# Reshaping an antibody Fv against an AsnC family regulator

Target, an AsnC family transcriptional regulator from Paracoccaceae: MRAVFVQFRCTPGRTYEVADAIYDREVVSELYSTSGEYDLLAKVYIPEEEDVGRFLSDRLFDIPGIVRTLTTMTFRAF

Starting antibody Fv: VH: QVQLQQSGTELVMPGASVKMSCKASGYTFTQVDYHWVKQRPGQGLEWIGSIDYGTSDTSHNEKFKGKATLTVDESSSTAYMQLSSLTSEDSAVYFCSRSHGLVRVLRYWGQGTSVTVSS VL: DIVLTQSPAILSVSPGERVSFSCRASQNIGNSLHWYQQRTNESPRLIIKYTTTLLSGIPSRFSGSGSGTDFTLSINSVESEDIADYYCQQGESLPITFGGGTKLELK

A model of the two together, with the target as the first chain:
């Protein structure tokens, strides 16, 4: 399993609705509301054999109310 | 998929206490709140309170403050509610439910625990 | 506390009819209004969240609408399996509150 961090910018007024939809997909280990250019930060564990882009697109990015995303790949935890 | 299994039926004397459980299985996610909901026979739903699974922080409906004590056991993925000083008004079905910590949508429900306080 | 008022208390309809359930909030709750179905001797079941979002496995004859203070649950062609109590719930502020419920029954 590899940890990947995804930030979500949501349609104004729909952040908690999007967060709830993300939770329902049962793929995130942690989800936070954030300030700044993005509204949500998710930590996602992805099997090493999976394509990260396809995994996220298939499981998360079709949720209504997502305006844009930023995915941060990780290499090593300290 | 998440399943919530509640403890069994309780028949208790007035003035006693009862402690019921709600065990979660399936998808593991620790940023959740466990909620407790009361339903008297033939009546509607009443929110008792909630507990943050990770921090043990609680919120109560003011009506139930002092009546209901909410706890969690992280090692067993189990939430508990203890009702104290039982009266006939406490005879009801008590549901546990689980929401994600950012939202208050009661997505997953246990089967309910029936409590009957004898007269 | 946010009060949710459901009306009517009882809806009696024939199979195949369209039915609407009303829920009114004592203050603006945006779209943070959720609907539950409870059949006799069962736990409540979430059917619609955030006013309009149908849960997986819920028949498409169910729909939700509204915003702010006025919300509606609709069934466009009632079936016998829809006989239940229906509750609205707000999560905008604590304490979480439910409406008093509307009982759906067949004529």
């Amino acid at each position: 399993m590899r940890a990947v961090f995804v930030q979500f910018r949501c349609t104004p007024g729909r952040t908690y609705e999007v967060a709830d939809a993300i939770y329902d997909r049962e793929v995130v280990s942690e989800l936070y509301s954030t300030s700044g250019e993005y509204d949500l930060l998710a930590k996602v564990y992805i099997p090493e054999e999976e394509d990260v882009g396809r995994f996220l697109s298939d499981r998360l990015f079709d949720i209504p109310g997502i305006v844009r995303t930023l995915t941060t790949m990780t290499f090593r935890a300290f | 998929q998440v399943q919530l299994q509640q403890s069994g039926t309780e028949l208790v004397m007035p003035g006693a206490s009862v402690k019921m459980s709600c065990k979660a299985s399936g998808y593991t996610f620790t940023q959740v709140d466990y909620h407790w909901v009361k339903q008297r026979p033939g009546q509607g739903l009443e929110w008792i309170g909630s507990i943050d699974y990770g921090t043990s922080d609680t919120s109560h409906n003011e009506k139930f403050k002092g009546k209901a004590t909410l706890t969690v056991d992280e090692s067993s993925s189990t939430a508990y509610m203890q009702l104290s000083s039982l009266t006939s008004e406490d005879s009801a079905v008590y549901f546990c439910s689980r929401s994600h910590g950012l939202v208050r949508v009661l997505r997953y429900w246990g089967q309910g625990t029936s409590v009957t306080v004898s007269s | 506390d946010i009060v949710l008022t459901q009306s009517p208390a009882i809806l009696s309809v024939s199979p195949g009819e369209r039915v609407s359930f009303s829920c009114r909030a004592s203050q603006n709750i945006g779209n943070s209004l959720h609907w539950y179905q409870q059949r006799t001797n069962e736990s409540p079941r979430l059917i619609i969240k955030y006013t309009t979002t149908l849960l997986s496995g819920i028949p498409s004859r169910f729909s939700g609408s509204g915003s702010g203070t006025d919300f509606t649950l609709s069934i466009n062609s009632v079936e016998s399996e829809d006989i239940a109590d229906y509750y609205c719930q707000q999560g905008e502020s604590l304490p979480i509150t439910f409406g008093g419920g509307t009982k759906l029954e067949l004529k």

The site centres on a target helix carrying aromatic Y16 and Y23 and acidic E17, D20 and D24, beside a strand spanning S29 to S33. Antibody residues are marked HC (heavy chain) or LC (light chain); unmarked residues are the target's. Numbering is sequential along each chain, not by an antibody scheme.

All structures and binding changes here are computed, not observed. Each step modifies the template, the best design so far.

## Step 1: HC F29→W/Q31→M/Y108→S, LC K49→G

Q: HC F29 and HC Q31 meet the strand, HC Y108 hydrogen-bonds to E26, and LC K49 pairs with D20 and D24. Could these replacements weaken the interaction?

A: Yes, they are predicted to weaken it. No reliable pose emerges, but removing the lysine's salt bridges may contribute.

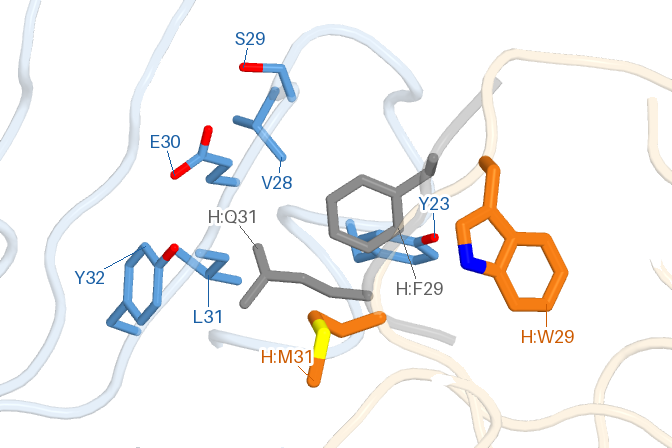
HC F29→W/Q31→M near Y23 and E30, with old side chains gray, new ones orange and target residues blue. Dashes in these pictures mark polar contacts in a single prediction; the text follows the consensus of the predictions, so the two can differ.

## Step 2: HC H100→Y/G101→T, LC Y50→F/E92→K

Q: HC H100 rests on Y23, HC G101 grazes it, LC Y50 meets E17 and D20, and LC E92 lacks a steady partner. Are these replacements likely to reinforce the interaction?

A: Yes, reinforcement is predicted, and this becomes the template. HC Y100 adds a hydrogen bond to D24 and LC F50 reaches Y16, perhaps outweighing lost contacts at E26 and V28.

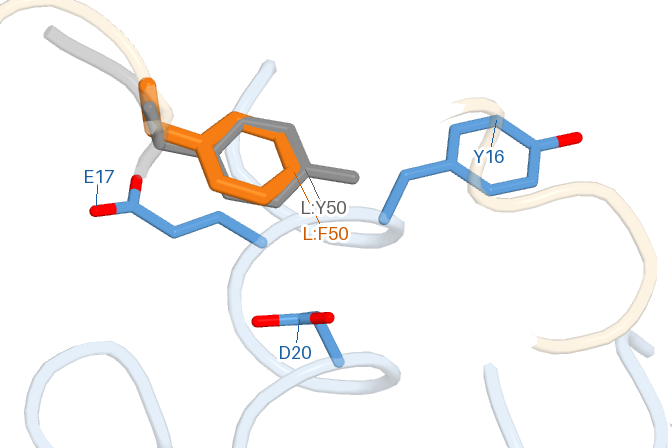
LC Y50→F beside Y16, E17 and D20.

## Step 3: HC Q31→M, LC N31→Q/K49→Y

Q: HC Q31 hydrogen-bonds to L31's backbone and LC N31 to E17, while LC K49 pairs with D20 and D24. Does replacing them improve binding?

A: No, predicted binding is far worse. The pose is uncertain, though losing the lysine's charge is again a suspect.

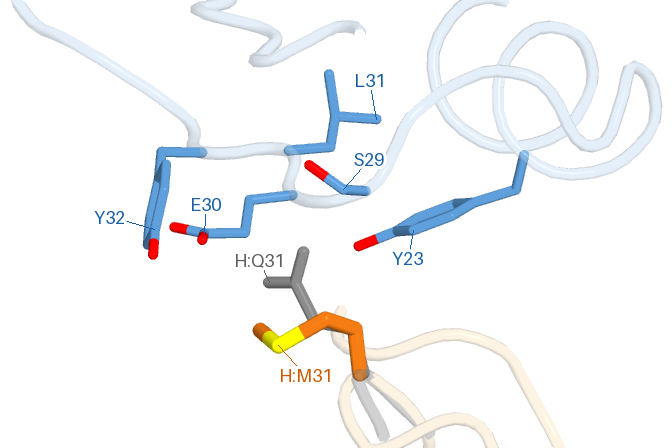
HC Q31→M near Y23 and L31, overlaid on the template's pose.

## Step 4: HC L102→I, LC G30→D/N31→W

Q: HC L102 touches Y16, LC N31 bonds to E17, and LC G30 has no lasting contact. Could these replacements weaken the interaction?

A: Unlikely; they are expected to strengthen it, and all are kept. HC I102 additionally reaches A19, L31 and Y32, LC D30 meets G13, and LC W31 covers G13 and R14. Broader packing probably helps.

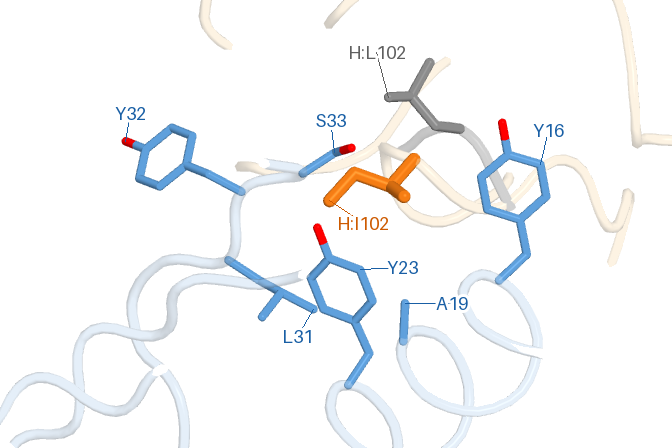
HC L102→I among Y16, A19, L31 and Y32.

## Step 5: HC Y100→E/V103→L, LC F50→I

Q: HC Y100 bonds to D24, HC V103 touches A19, D20 and Y23, and LC F50 covers Y16, E17 and D20. Is replacing them likely to reinforce the interaction?

A: No, it is predicted to be severely undermined. No dependable pose results; glutamate may be repelled by the acidic helix.

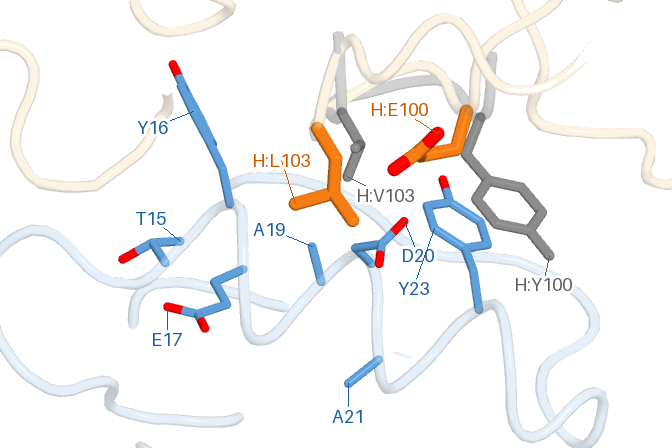
HC Y100→E/V103→L near D20 and Y23, overlaid on the template's pose.

## Step 6: HC F29→S/R104→L, LC W31→N/F50→Y

Q: HC F29 touches Y23, HC R104 grazes Y16, LC W31 covers G13 and R14, and LC F50 lines the helix. Does this combination improve binding?

A: No, computed binding is much worse. LC N31 regains its E17 bond, but light-chain packing on G13, R14 and Y16 disappears, plausibly the greater loss.

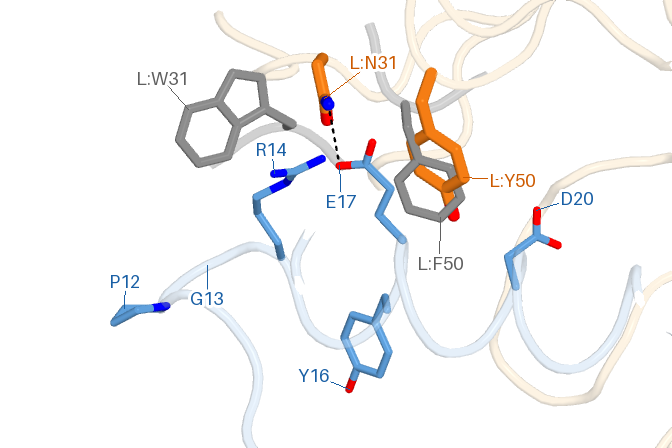
LC W31→N/F50→Y near G13, R14, Y16 and E17.

## Step 7: HC Y100→R, LC D30→Y/F50→Y

Q: HC Y100 contacts Y23 and D24, LC D30 meets G13, and LC F50 lines the helix. Could these replacements weaken the interaction?

A: Yes, a large weakening is predicted. Without a trustworthy pose, contacts cannot explain it.

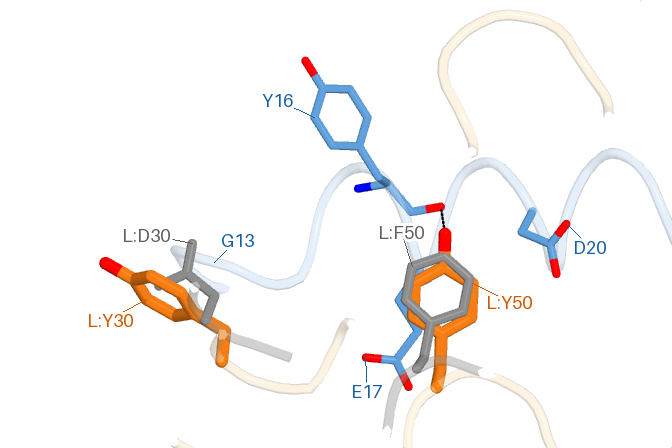
LC D30→Y/F50→Y near G13, Y16 and D20.

## Step 8: HC Y100→G/T101→I, LC S32→H

Q: HC Y100 hydrogen-bonds to D24 and HC T101 to Y23, while LC S32 brushes Y16. Are these replacements likely to reinforce the interaction?

A: No, the modelled interaction is badly undermined. Both heavy-chain positions now merely skim Y23, and their lost hydrogen bonds probably matter.

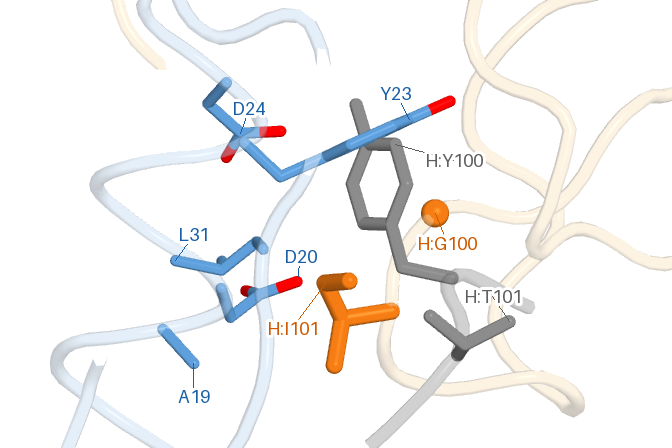
HC Y100→G/T101→I beside Y23 and D24.

## Step 9: HC Y100→K, LC S32→N/K92→L

Q: HC Y100 contacts Y23 and D24, while LC S32 and LC K92 only graze Y16. Does replacing them improve binding?

A: Yes, predicted binding improves, giving a new template. LC L92 settles against Y16, and HC K100 retains contact with Y23. Added hydrophobic contact and a positive charge near the acids may both help.

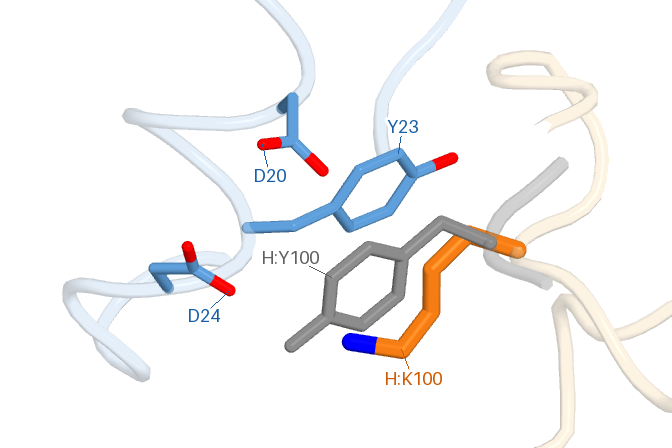
HC Y100→K beside D20, Y23 and D24.

## Step 10: HC F29→L/K100→N/V103→I, LC F50→A

Q: All three heavy-chain residues touch Y23, and LC F50 covers Y16, E17 and D20. Could these replacements weaken the interaction?

A: Yes, they are expected to weaken it greatly. The pose shifts, LC A50 holds no steady contact, and HC I102 leaves L31 and Y32. The missing ring may have braced the interface.

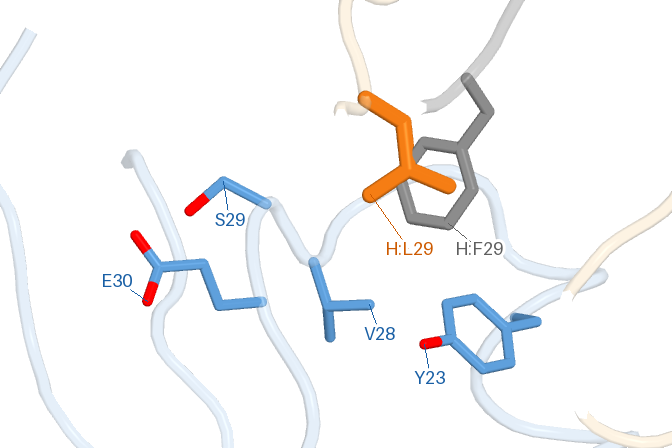
HC F29→L near the target's Y23 and S29.

## Step 11: HC F29→S/Q31→M/D33→A/Y53→L

Q: HC F29 touches Y23, HC Q31 meets E30 and L31's backbone, and the other two lack steady partners. Is this combination likely to reinforce the interaction?

A: Yes, reinforcement is predicted, and all four enter the template. HC M31 spreads across Y23, V28, S29 and E30; the others make no lasting contact. Methionine's earlier appearances coincided with losing LC K49, so context probably matters.

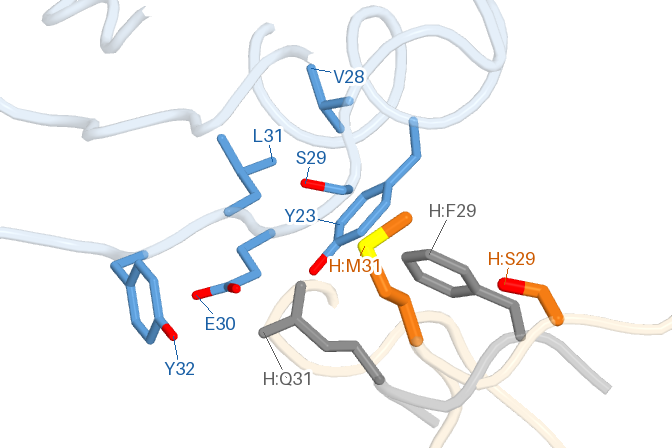
HC F29→S/Q31→M near Y23, V28 and E30.

## Step 12: HC Y27→V/K100→A/I102→V

Q: HC Y27 grazes E26, HC K100 now forms salt bridges with D20 and D24, and HC I102 sits among A19, Y23, L31 and Y32. Does shrinking them improve binding?

A: No, modelled binding is far worse. HC A100 cannot form salt bridges, HC V102 misses A19 and L31, and HC M31 loses most of its packing. Each loss may contribute.

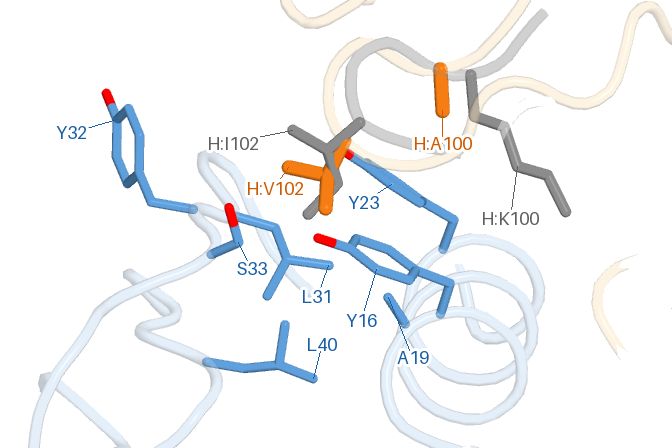
HC K100→A/I102→V near A19, Y23 and L31.

## Step 13: HC Y27→H, LC D30→H/L92→K

Q: HC Y27 brushes E26, LC D30 meets G13, and LC L92 rests on Y16. Could these replacements weaken the interaction?

A: Yes, a sharp weakening is predicted. The pose is unresolved, but surrendering leucine's Y16 contact is one possible cause.

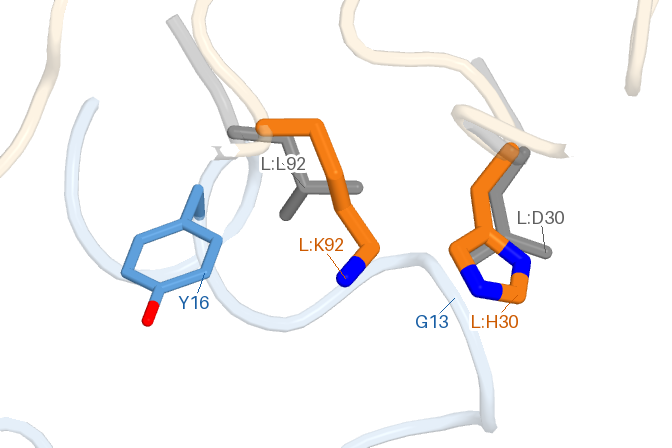
LC D30→H/L92→K near G13 and Y16, overlaid on the template's pose.

## Step 14: LC D30→P/N32→D/T53→R

Q: LC D30 meets G13, LC N32 skims G13 and Y16, and LC T53 grazes E17. Is replacing them likely to reinforce the interaction?

A: No, it is expected to be heavily undermined. Proline might distort the loop, though there is no reliable pose to check.

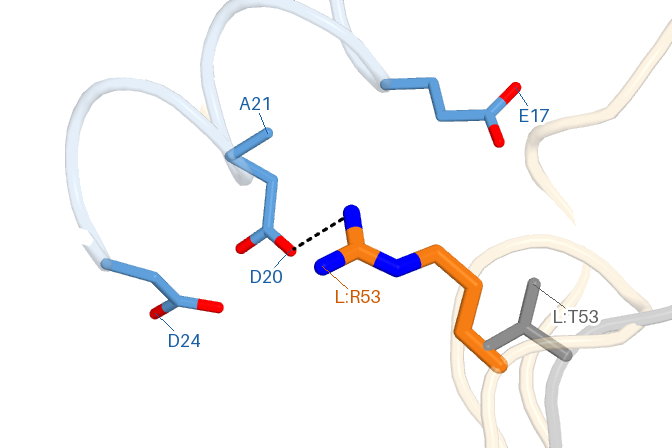
LC T53→R near E17, D20 and D24.

## Step 15: HC Y27→F/I102→T, LC D30→A

Q: HC Y27 grazes E26, HC I102 lies between helix and strand, and LC D30 touches G13. Does this combination improve binding?

A: No, predicted binding falls steeply. LC A30 still meets G13, but HC T102 only brushes Y16, suggesting threonine is too small and polar here.

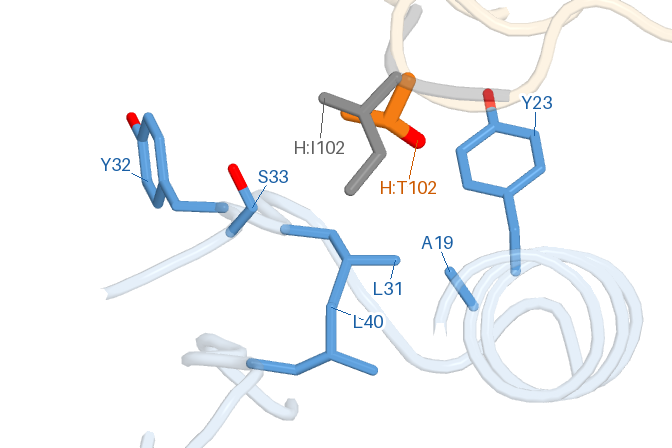
HC I102→T among A19, Y23, L31 and Y32.

## Step 16: HC K100→H, LC D30→G/W31→N/F50→Y

Q: HC K100 pairs with D20 and D24, while the light-chain trio covers the G13 loop and adjoining helix. Could these replacements weaken the interaction?

A: Yes, the computed interaction is far weaker. No clear pose emerges; losing both lysine's charge and tryptophan's broad surface may be responsible.

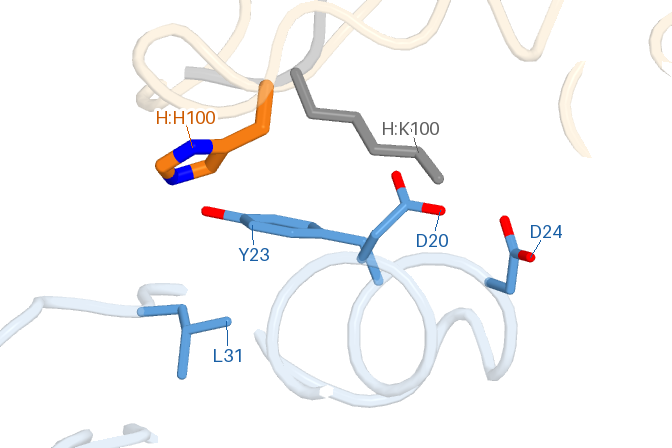
HC K100→H beside D20, Y23 and D24.

## Step 17: HC I102→D, LC D30→R/L92→M

Q: HC I102 occupies the hydrophobic patch, LC D30 meets G13, and LC L92 touches Y16. Are these replacements likely to reinforce the interaction?

A: No, a major loss is predicted. The pose is uncertain, but burying aspartate among nonpolar groups would probably be costly.

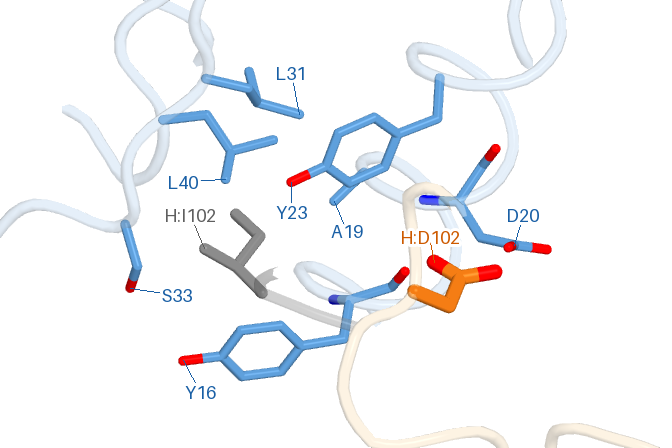
HC I102→D near A19, Y23 and L31, overlaid on the template's pose.

## Step 18: HC I102→L, LC W31→N/F50→Y/T53→K

Q: HC I102 contacts A19, Y23, L31 and Y32, LC W31 covers G13 and R14, LC F50 lines the helix, and LC T53 grazes E17. Does replacing them improve binding?

A: No, predicted binding is much worse, despite a salt bridge from LC K53 to E17. LC N31 gives up the tryptophan's packing, HC L102 misses A19, and HC K100 releases D20, which together may outweigh the gain.

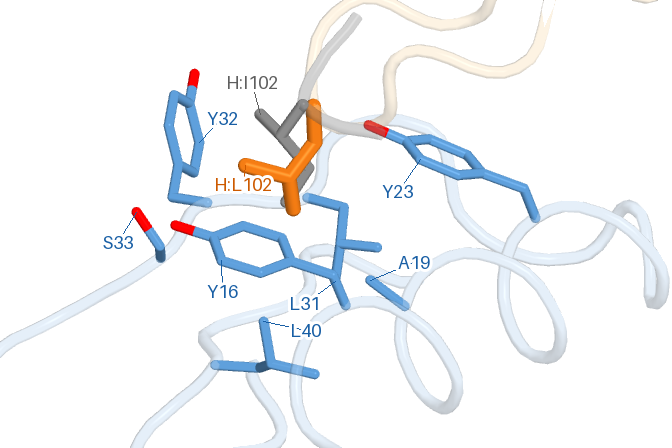
HC I102→L among Y16, A19, Y23 and L31.

## The resulting design

The best design, from step 11, is predicted to bind far better than the start: VH: QVQLQQSGTELVMPGASVKMSCKASGYTSTMVAYHWVKQRPGQGLEWIGSIDLGTSDTSHNEKFKGKATLTVDESSSTAYMQLSSLTSEDSAVYFCSRSKTIVRVLRYWGQGTSVTVSS VL: DIVLTQSPAILSVSPGERVSFSCRASQNIDWNLHWYQQRTNESPRLIIKFTTTLLSGIPSRFSGSGSGTDFTLSINSVESEDIADYYCQQGLSLPITFGGGTKLELK

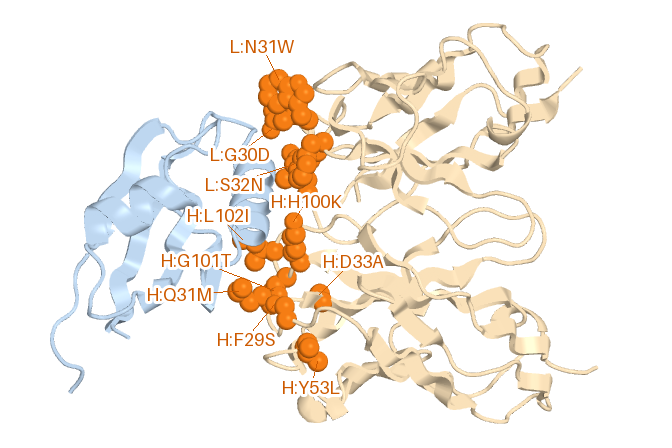
The final complex, with target pale blue, binder pale orange and side chains that differ from the start as orange spheres.

## What this target wants

Replacements always came in groups, so individual preferences are inferences. The predictions favor hydrophobic side chains around Y23: isoleucine at HC 102 between helix and strand, valine at HC 103 against the helix, and methionine at HC 31 along V28 to E30. They also favor positive charge facing the acids, with HC K100 pairing with D20 and D24, and LC K49 with D20.

Toward the helix's other end, they favor broad nonpolar surfaces: LC W31 over G13 and R14, flanked by LC D30, and LC F50 and LC L92 against Y16.

They argue against small or polar residues at HC 102, acidic or tiny ones at HC 100, removing LC K49, and replacing LC W31 or LC F50. In the combinations tried, extra polar bonds to E17 do not make up for lost packing.